# Reading a nanobody interface on acylphosphatase, one change at a time

The target is acylphosphatase from Bacillaceae; the sequence shown may be one domain of it.

Target sequence: MECWLMKVYGRVQGVGFRYFTQTEALTLNINGWAKNEDDGTVTVYAIGTASSLEAFLTKVETGPPFAKVKKVTVNKQEEWTNPSTFQIR

Starting nanobody, numbered sequentially along the chain: QVQLVESGGGLVQAGDSLRLSCAASGLTSDNNVLGWFRQAPGREREFVASIEWSGKTHYGTDSVKGRFAISRDNAKNTMYLQMNSLKPEDTAVYYCAALEYYTPTDYKEYWGQGTQVTVSS

Co-folded model of the target and the binder:
């Protein structure tokens, strides 16, 4: 189990991105949350197996159809708390 | 020329239903996505729902998914938004949008003029 803190840049707010991300996370057994930030980015906190997190990252990089994802940064966390589900914040 | 024409808006009371339509003429590619956005006064435009040519749907929130249903008729390039259990918070101008792909990386984005939906308390 690993924990990735991702920051998603682009046209990613107001396009259904967080709901898309939650749906994909549930499919891949990823716990965590997604949050719109004041700077226009989305923060995604994701916990799962390394293989599930790699598949999840591919989905985040694609986004829903009206999203335009320019960049995703990934910072792997050394210490983390596992939430029981994937929440939209 | 691509044209998106919304219809079905109006004034209704809380709890009522409305069905919006978007006629999308001039699209020449089967590889397109149709969507609904809405904008209330003083607010940013927000995503409501979209539907791919395949019929795959995306919704903006659980509350919209539980009350709104998007569908499309590919033969007519027309999409619909069935809006049930309407709330005053749903009051907005509703816009039809389209993405038309020519290649995986080459696409155009089109927008309709909007139709007003007003939900009185």
């Amino acid at each position: 189990m690993e924990c990735w803190l991702m920051k998603v840049y682009g046209r990613v707010q107001g396009v259904g991105f967080r709901y898309f991300t939650q749906t994909e996370a549930l499919t891949l057994n990823i716990n965590g949350w997604a949050k719109n930030e004041d700077d226009g980015t989305v923060t995604v906190y994701a916990i799962g197996t390394a293989s599930s997190l790699e598949a999840f990252l591919t989905k985040v990089e694609t986004g829903p159809p009206f999203a335009k994802v320019k960049k995703v940064t990934v910072n792997k966390q050394e210490e983390w708390t596992n939430p029981s589900t994937f929440q939209i914040r | 020329q691509v044209q998106l024409v919304e219809s079905g808006g109006g004034l209704v009371q809380a709890g009522d239903s409305l069905r919006l339509s978007c006629a999308a003429s001039g699209l020449t590619s089967d590889n397109n996505v149709l969507g609904w956005f809405r904008q209330a006064p003083g607010r940013e435009r927000e995503f409501v729902a979209s539907i791919e040519w395949s019929g795959k749907t995306h919704y903006g929130t659980d509350s919209v998914k539980g009350r709104f249903a998007i569908s499309r008729d590919n033969a007519k390039n027309t999409m619909y938004l069935q809006m049930n259990s309407l709330k005053p918070e749903d009051t907005a101008v509703y816009y039809c949008a389209a993405l038309e792909y020519y290649t995986p990386t080459d696409y155009k984005e089109y927008w309709g003029q909007g139709t007003q939906v007003t939900v009185s308390s």

Every structure and every binding outcome below comes from computer modelling; nothing here was measured.

## 1. Y59W

Position 59 lies in CDR2, one of the nanobody's three variable loops. What does Y59W do to the interaction with the target?

It is predicted to tighten the interaction, and by a large margin. Y59 rests against the target's Y19, and W59 rests against the same residue. One aromatic side chain has replaced another, so the character of the contact is kept. The likely benefit is tryptophan's larger ring system, which can offer Y19 more surface. W59 is carried forward, and this design becomes the running best.

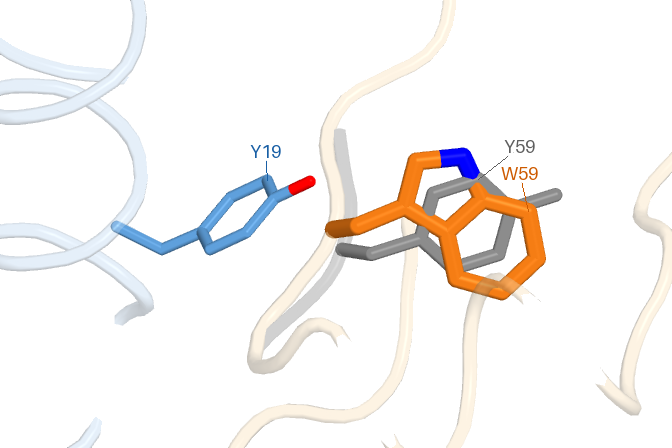
Close-up of Y59W beside the target's Y19, with the old side chain in gray, the new one in orange and the target in blue. These views use one predicted model apiece and draw its polar contacts as dashes; only those that persist from model to model count as bonds in the text.

## 2. V33I

V33 sits in CDR1. Is V33I a gain, a loss or neutral with respect to binding?

A loss, by prediction, and a plain one. V33 packs against the target's P65, and I33 does too, so the listed contacts don't explain the drop. Isoleucine is just one carbon larger than valine and equally greasy; perhaps the extra bulk is awkward here. The running best keeps V33.

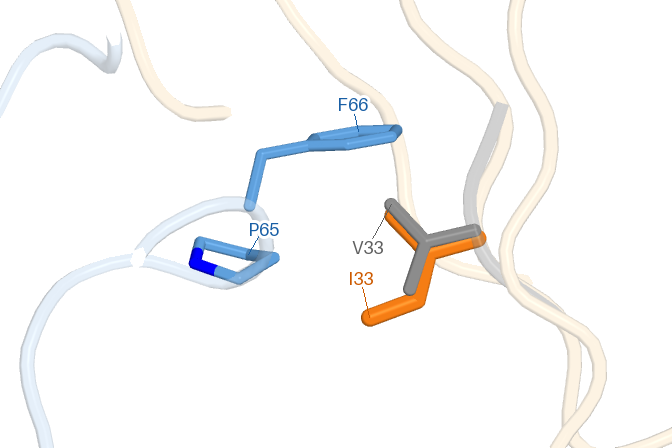
Close-up of V33I, with the target's P65 and F66 drawn.

## 3. L99P

L99 belongs to CDR3, the third variable loop. What does L99P do to affinity for the target?

It lowers it, according to the model, and by a lot. L99 touches two target residues, P65 and F66. P99 keeps F66 but loses P65. Nearby, the binder's Y101 gains a hydrogen bond to the backbone of P65, which evidently doesn't make up the difference. A reasonable inference is that leucine's greasy contact with P65 is worth more than the new polar one. L99 stays in the running best.

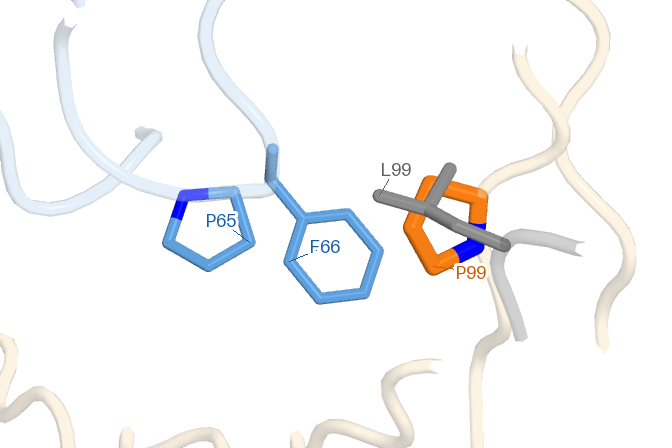
Close-up of L99P, with the target's P65 and F66 drawn.

## 4. H58W, W59Y and E109I

Now three changes arrive together: H58W and W59Y in CDR2, the second restoring the original tyrosine, and E109I in CDR3. What do they do to the binding of the nanobody?

Together they are predicted to impair it severely. In the running best, H58 packs against the target's F20 and P65, W59 against Y19, and E109 forms a salt bridge with R11. For the variant, the model settles on no reliable placement, so its new contacts can't be read. Isoleucine has no charge with which to answer R11, which may be part of the trouble, but nothing here separates the three changes. None is kept.

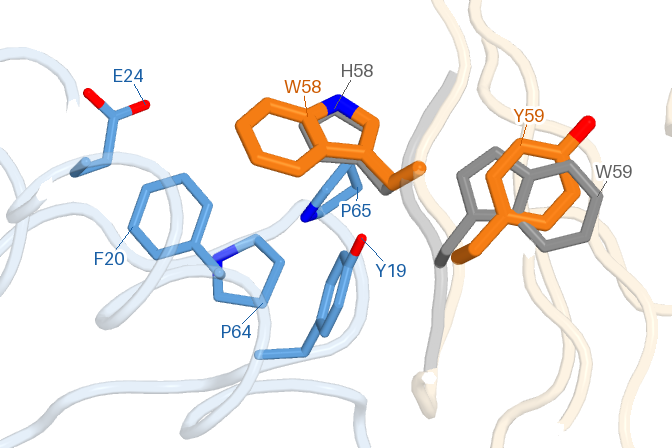
Close-up of H58W and W59Y, with the variant laid onto the earlier design's pose and the target's Y19, F20, E24, P64 and P65 drawn.

## 5. S50R

S50 is a small CDR2 residue lying against the target's F66. Would S50R be a gain or a loss for binding?

Seemingly a loss, and a large one in the prediction. The modelled complex becomes too uncertain to say where R50 goes. Serine is short and arginine is long, so the simplest inference is that the space facing F66 doesn't readily take so much extra side chain. S50 remains.

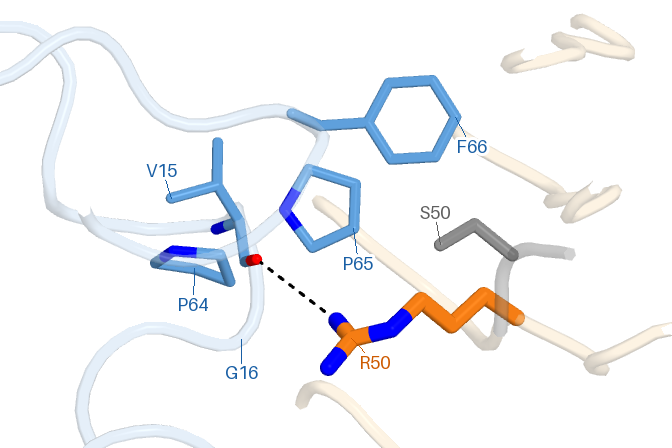
Close-up of S50R, with the target's V15, G16, P64, P65 and F66 drawn.

## 6. A97W

A97, in CDR3, also packs against the target's F66. What does A97W do to the interaction?

It is expected to loosen it greatly. Again the model gives no trustworthy position for the new side chain. Tryptophan might look like a natural partner for a phenylalanine, but it is far larger than alanine, and size is the probable obstacle. The running best keeps A97.

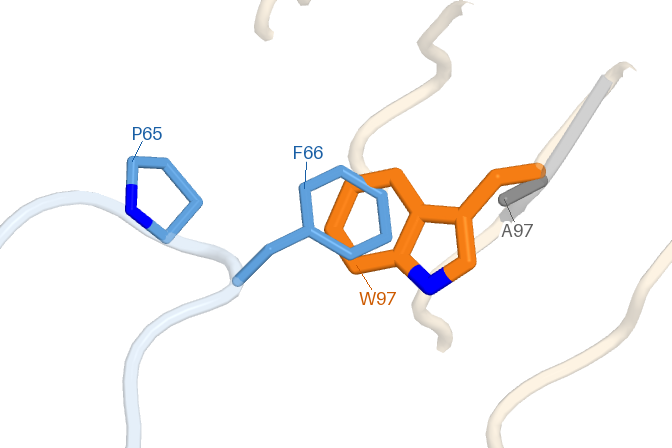
Close-up of A97W, with the variant laid onto the earlier design's pose and the target's P65 and F66 drawn.

## 7. S50D and Y107F

This design puts an acid at position 50 in CDR2 and removes a hydroxyl at position 107 in CDR3. Are S50D and Y107F together a gain, a loss or neutral?

Neutral, as predicted. D50 still packs against the target's F66 and also reaches P65. F107 packs against the target's K68, just as Y107 does in the running best. Aspartate is still fairly small and phenylalanine keeps the aromatic ring, which may be why the pair is tolerated, although opposing effects could also be cancelling out. With no predicted advantage, neither change is carried forward.

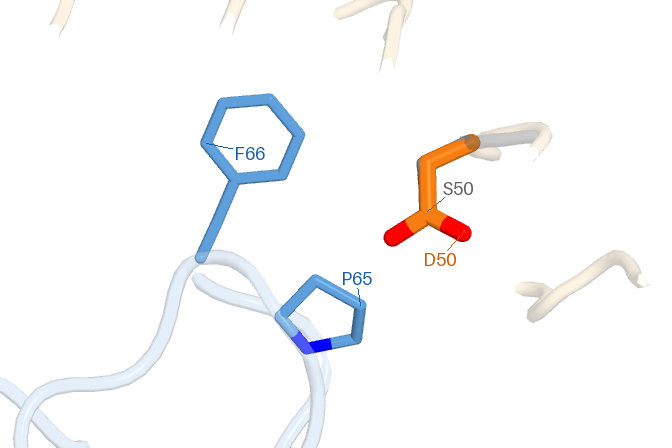
Close-up of S50D, with the target's P65 and F66 drawn.

## 8. S50I

Position 50 again, this time with a greasy, branched side chain. What does S50I do to affinity for the target?

The prediction is that it lowers it markedly. S50 touches F66, whereas I50 can't be placed with confidence. A greasy residue beside a phenylalanine sounds favorable, yet isoleucine is bulkier than serine and lacks its polarity, and either could plausibly count against it. S50 stays.

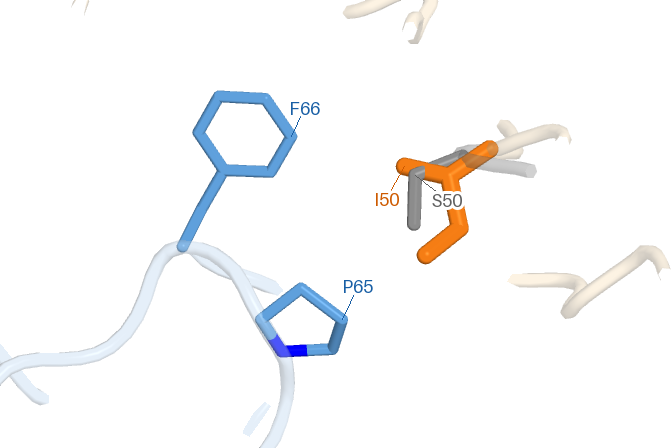
Close-up of S50I, with the target's P65 and F66 drawn.

## 9. A98F

A98 is the CDR3 neighbor of A97, and it only grazes the target's F66. What does A98F do to the nanobody's binding?

It is predicted to impair it, plainly rather than drastically. F98 makes no more of F66 than A98 did, so a much larger aromatic side chain brings no real new contact. The contacts leave the loss itself unexplained. A98 is retained.

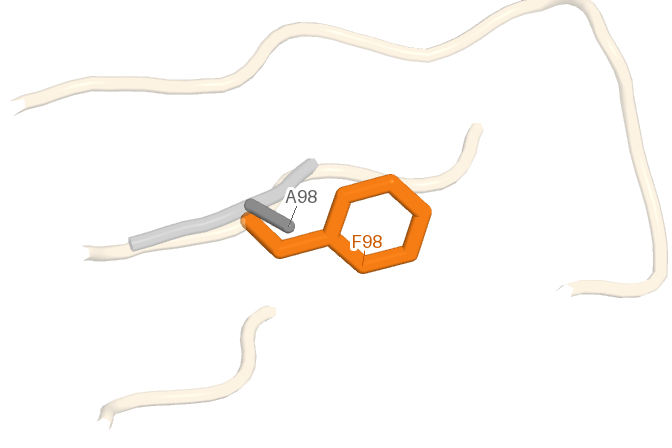
Close-up of A98F, where no target residue is close enough to be drawn.

## 10. S50G, Y101E and E109T

Three changes again: S50G in CDR2, with Y101E and E109T in CDR3. Gain or loss for binding?

Seemingly a loss, and a heavy one by prediction. G50 gives up the contact with the target's F66, and E101 loses the light touch Y101 had on P65. T109 now packs against F66, but the salt bridge from E109 to R11 is gone. Elsewhere, the binder's V33 and F47 gain contact with F66 while L99 lets go of P65. Losing the charge pair is a likely contributor, since threonine is uncharged, but the shares can't be divided. The running best is unchanged.

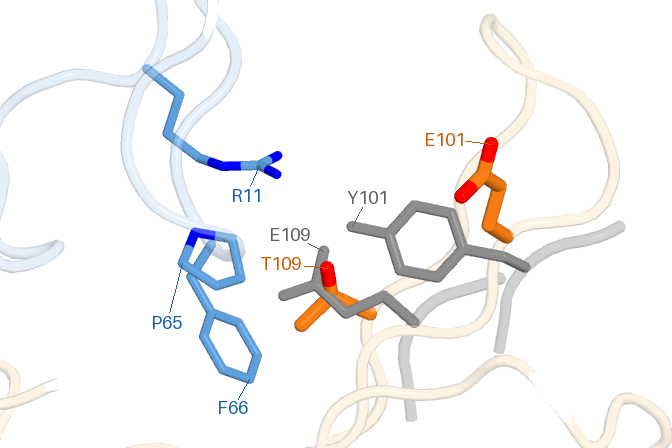
Close-up of E109T and Y101E, with the target's R11, P65 and F66 drawn.

## 11. L99F

Back to position 99 in CDR3, now with an aromatic ring. What does L99F do to the interaction?

It is modelled as loosening it substantially. F99 holds on to the target's F66 but drops P65, even as the binder's F47 picks up a contact with F66. L99P lost the P65 contact too, so leucine's ability to touch both residues may be what matters. L99 stays.

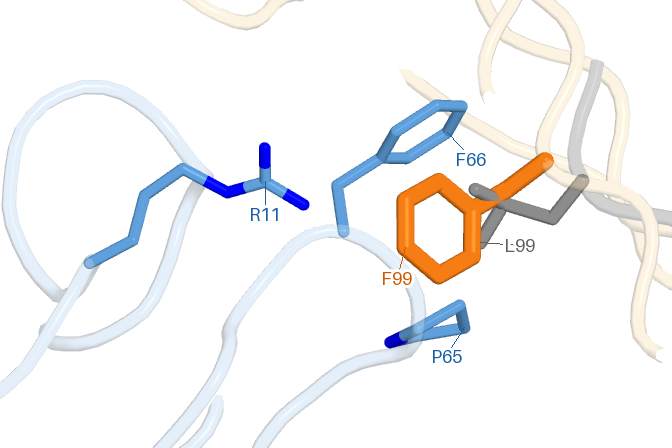
Close-up of L99F, with the target's R11, P65 and F66 drawn.

## 12. H58G

In the running best, position 58 of CDR2 holds a histidine. Is removing its side chain, with H58G, a gain, a loss or neutral?

A loss, the model suggests, of plain size. H58 packs against the target's F20 and P65. In the variant the whole binder sits differently, and G58 merely brushes Q13, G14 and V15. Glycine has no side chain to fill the gap, which probably weakens the hold at this spot. H58 is kept.

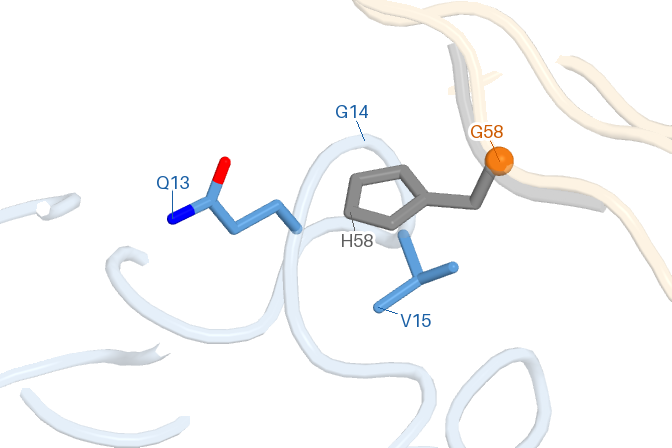
Close-up of H58G, with the old binder laid onto the new pose and the target's Q13, G14 and V15 drawn.

## 13. H58L and E109D

Here a greasy residue replaces H58, while E109 in CDR3 becomes a shorter acid. What do H58L and E109D do to affinity?

They lower it strongly, by prediction. L58 keeps the target's F20 but loses P65. D109 still forms the salt bridge with R11, so that contact survives. The binder's V33 gains F66, while W59 and D62 both lose their packing against Y19. The weakened grip on Y19 is a plausible reason for the drop, though which change causes it is unresolved. Neither is carried forward.

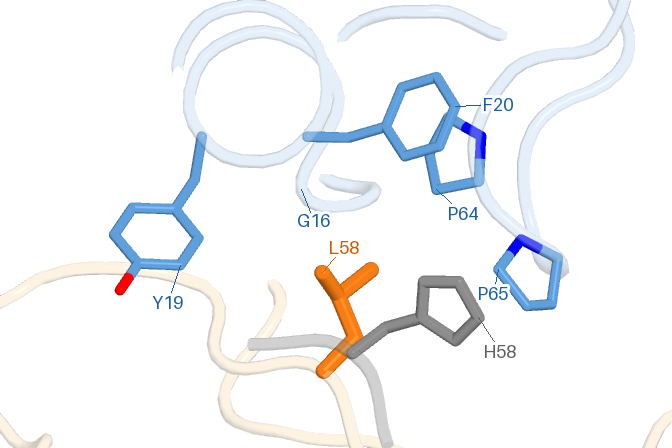
Close-up of H58L, with the target's G16, Y19, F20, P64 and P65 drawn.

## 14. E52I, W59L and A98V

Two CDR2 changes, E52I and W59L, come with A98V in CDR3. What do they do to binding?

They are expected to impair it badly. I52 and V98 touch the target as faintly as the residues they replace, at P65 and F66 respectively. L59 still packs against Y19, but the binder's D62 no longer does. Leucine is greasy but not aromatic, so it may be a poorer partner for Y19; the other two changes could also contribute. The running best keeps all three original residues.

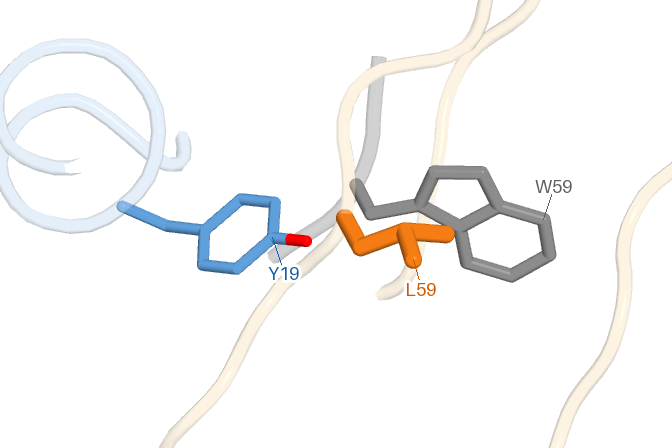
Close-up of W59L, with the target's Y19 drawn.

## 15. E52S and W53R

Both changes are in CDR2: E52S removes an acid and W53R swaps a large aromatic for a positive charge. Gain or loss?

Seemingly a gain, a plain one in the prediction. The contacts don't show why. E52 only skims the target's P65 and S52 has no lasting contact at all, while position 53 touches nothing on the target before or after. The pair can't be split, so both S52 and R53 are carried forward in the new running best.

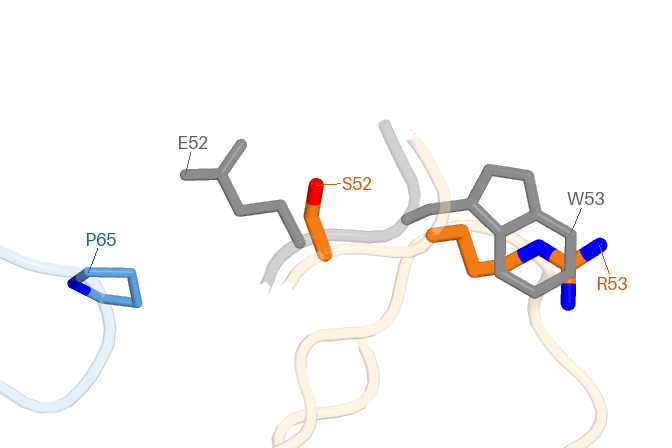
Close-up of E52S and W53R, with the target's P65 drawn.

## 16. H58W, E100D and K108N

H58W returns in CDR2, now accompanied by E100D and K108N in CDR3. What do the three do to the interaction?

They are predicted to tighten it, again plainly. H58 packs against the target's F20, P64 and P65; W58 gives up F20 but keeps both prolines. Positions 100 and 108 have no steady contact in either version. The target's K68 loses a hydrogen bond from Y107 and a salt bridge from E109, so the gain comes despite fewer polar links. Tryptophan's broad aromatic surface suits prolines well and may help, but the changes were not tested apart. All three join the running best.

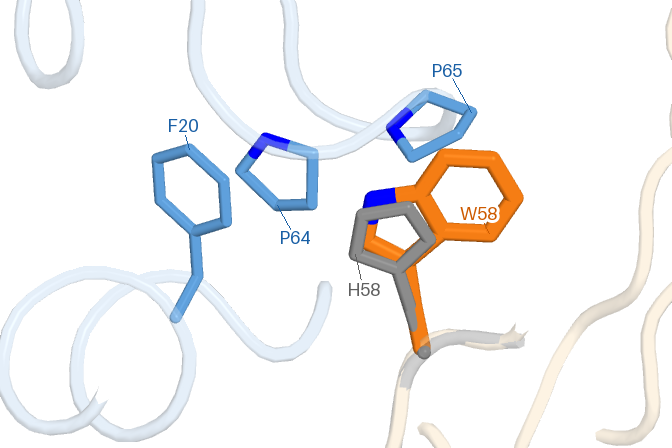
Close-up of H58W, with the target's F20, P64 and P65 drawn.

## 17. G35T

G35, in CDR1, lies close to the target's F66 with hardly any contact. Is G35T a gain, a loss or neutral?

A loss, and a large one as modelled. T35 does pack against F66, and the binder's E109 moves onto it as well. In exchange, S50 loses F66 and F47 loses its backbone-to-backbone hydrogen bond with the target's G14. Threonine adds bulk where glycine had none, which may disturb the surrounding fit. G35 remains.

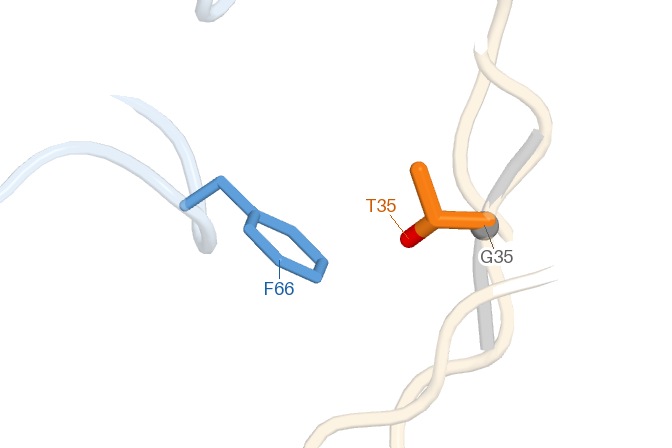
Close-up of G35T, with the target's F66 drawn.

## 18. W59L and A98V

This pair was seen earlier alongside E52I; now it comes without it, on a background that includes S52 and W58. What do W59L and A98V do to affinity?

They are predicted to lower it, to a plain degree. L59 still packs against the target's Y19, and V98 still only skims F66. What disappears is the hydrogen bond between the binder's D62 and Y19. Swapping an aromatic residue for leucine may weaken this corner, though A98V can't be cleared of blame. W59 and A98 stay.

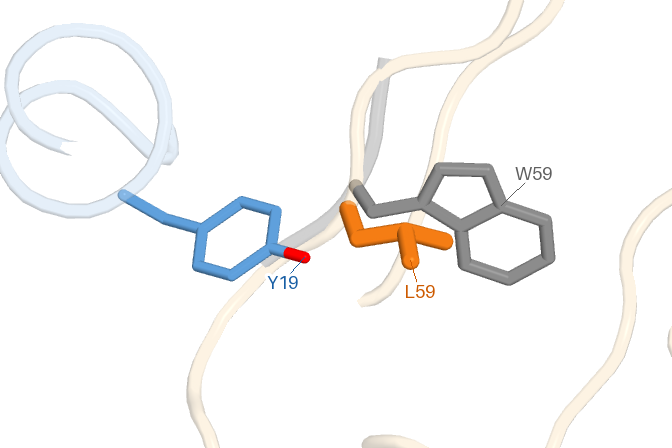
Close-up of W59L, with the target's Y19 drawn.

## The design that comes out ahead

The best predicted design is the one reached with H58W, E100D and K108N. Relative to the start it carries E52S, W53R, H58W, Y59W, E100D and K108N, and its predicted advantage over the start is large.

Final nanobody: QVQLVESGGGLVQAGDSLRLSCAASGLTSDNNVLGWFRQAPGREREFVASISRSGKTWWGTDSVKGRFAISRDNAKNTMYLQMNSLKPEDTAVYYCAALDYYTPTDYNEYWGQGTQVTVSS

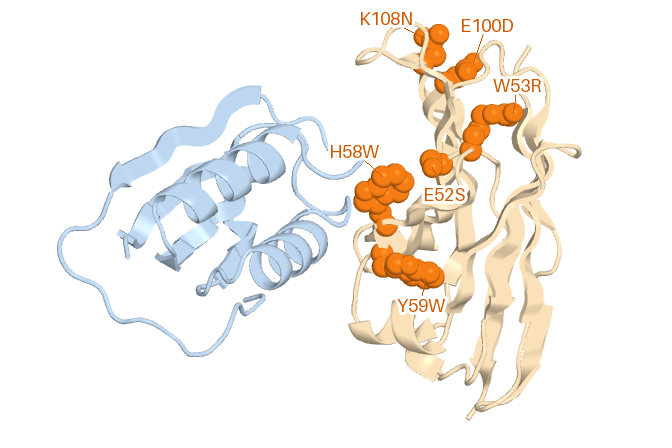
The whole final complex, with the target in pale blue, the binder in pale orange and the side chains that differ from the start as orange spheres.

## What this target wants from a binder

The predictions favor a large aromatic residue at position 59, facing the target's Y19. Tryptophan does better than tyrosine there, and both designs with leucine lose, though always in company. D62 also holds Y19 in the final model, so it looks worth preserving, although it was never varied.

At position 58, a broad side chain against P64 and P65 seems best. Glycine loses on its own and leucine loses alongside another change. Tryptophan appears in one losing set and one winning set, so its support is real but not isolated.

Around F66, the predictions favor restraint. Position 97 should stay small, as should position 35. Position 50 suits serine and appears to tolerate aspartate, but not arginine or isoleucine. Position 98 is best left as alanine, and position 33 as valine. Position 99 wants leucine, which reaches both P65 and F66; proline and phenylalanine each lose P65 and fare much worse.

An acid at position 109 can pair with the target's R11, and glutamate is the safest choice. Every design that replaced it lost, even one where aspartate kept the salt bridge, but other changes were always present. At position 107, an aromatic ring against K68 seems enough.

Finally, avoid judging a change by new contacts alone. Several losing designs gained a touch on F66 while giving up something elsewhere, and the gain from E52S with W53R came with no new contact at all.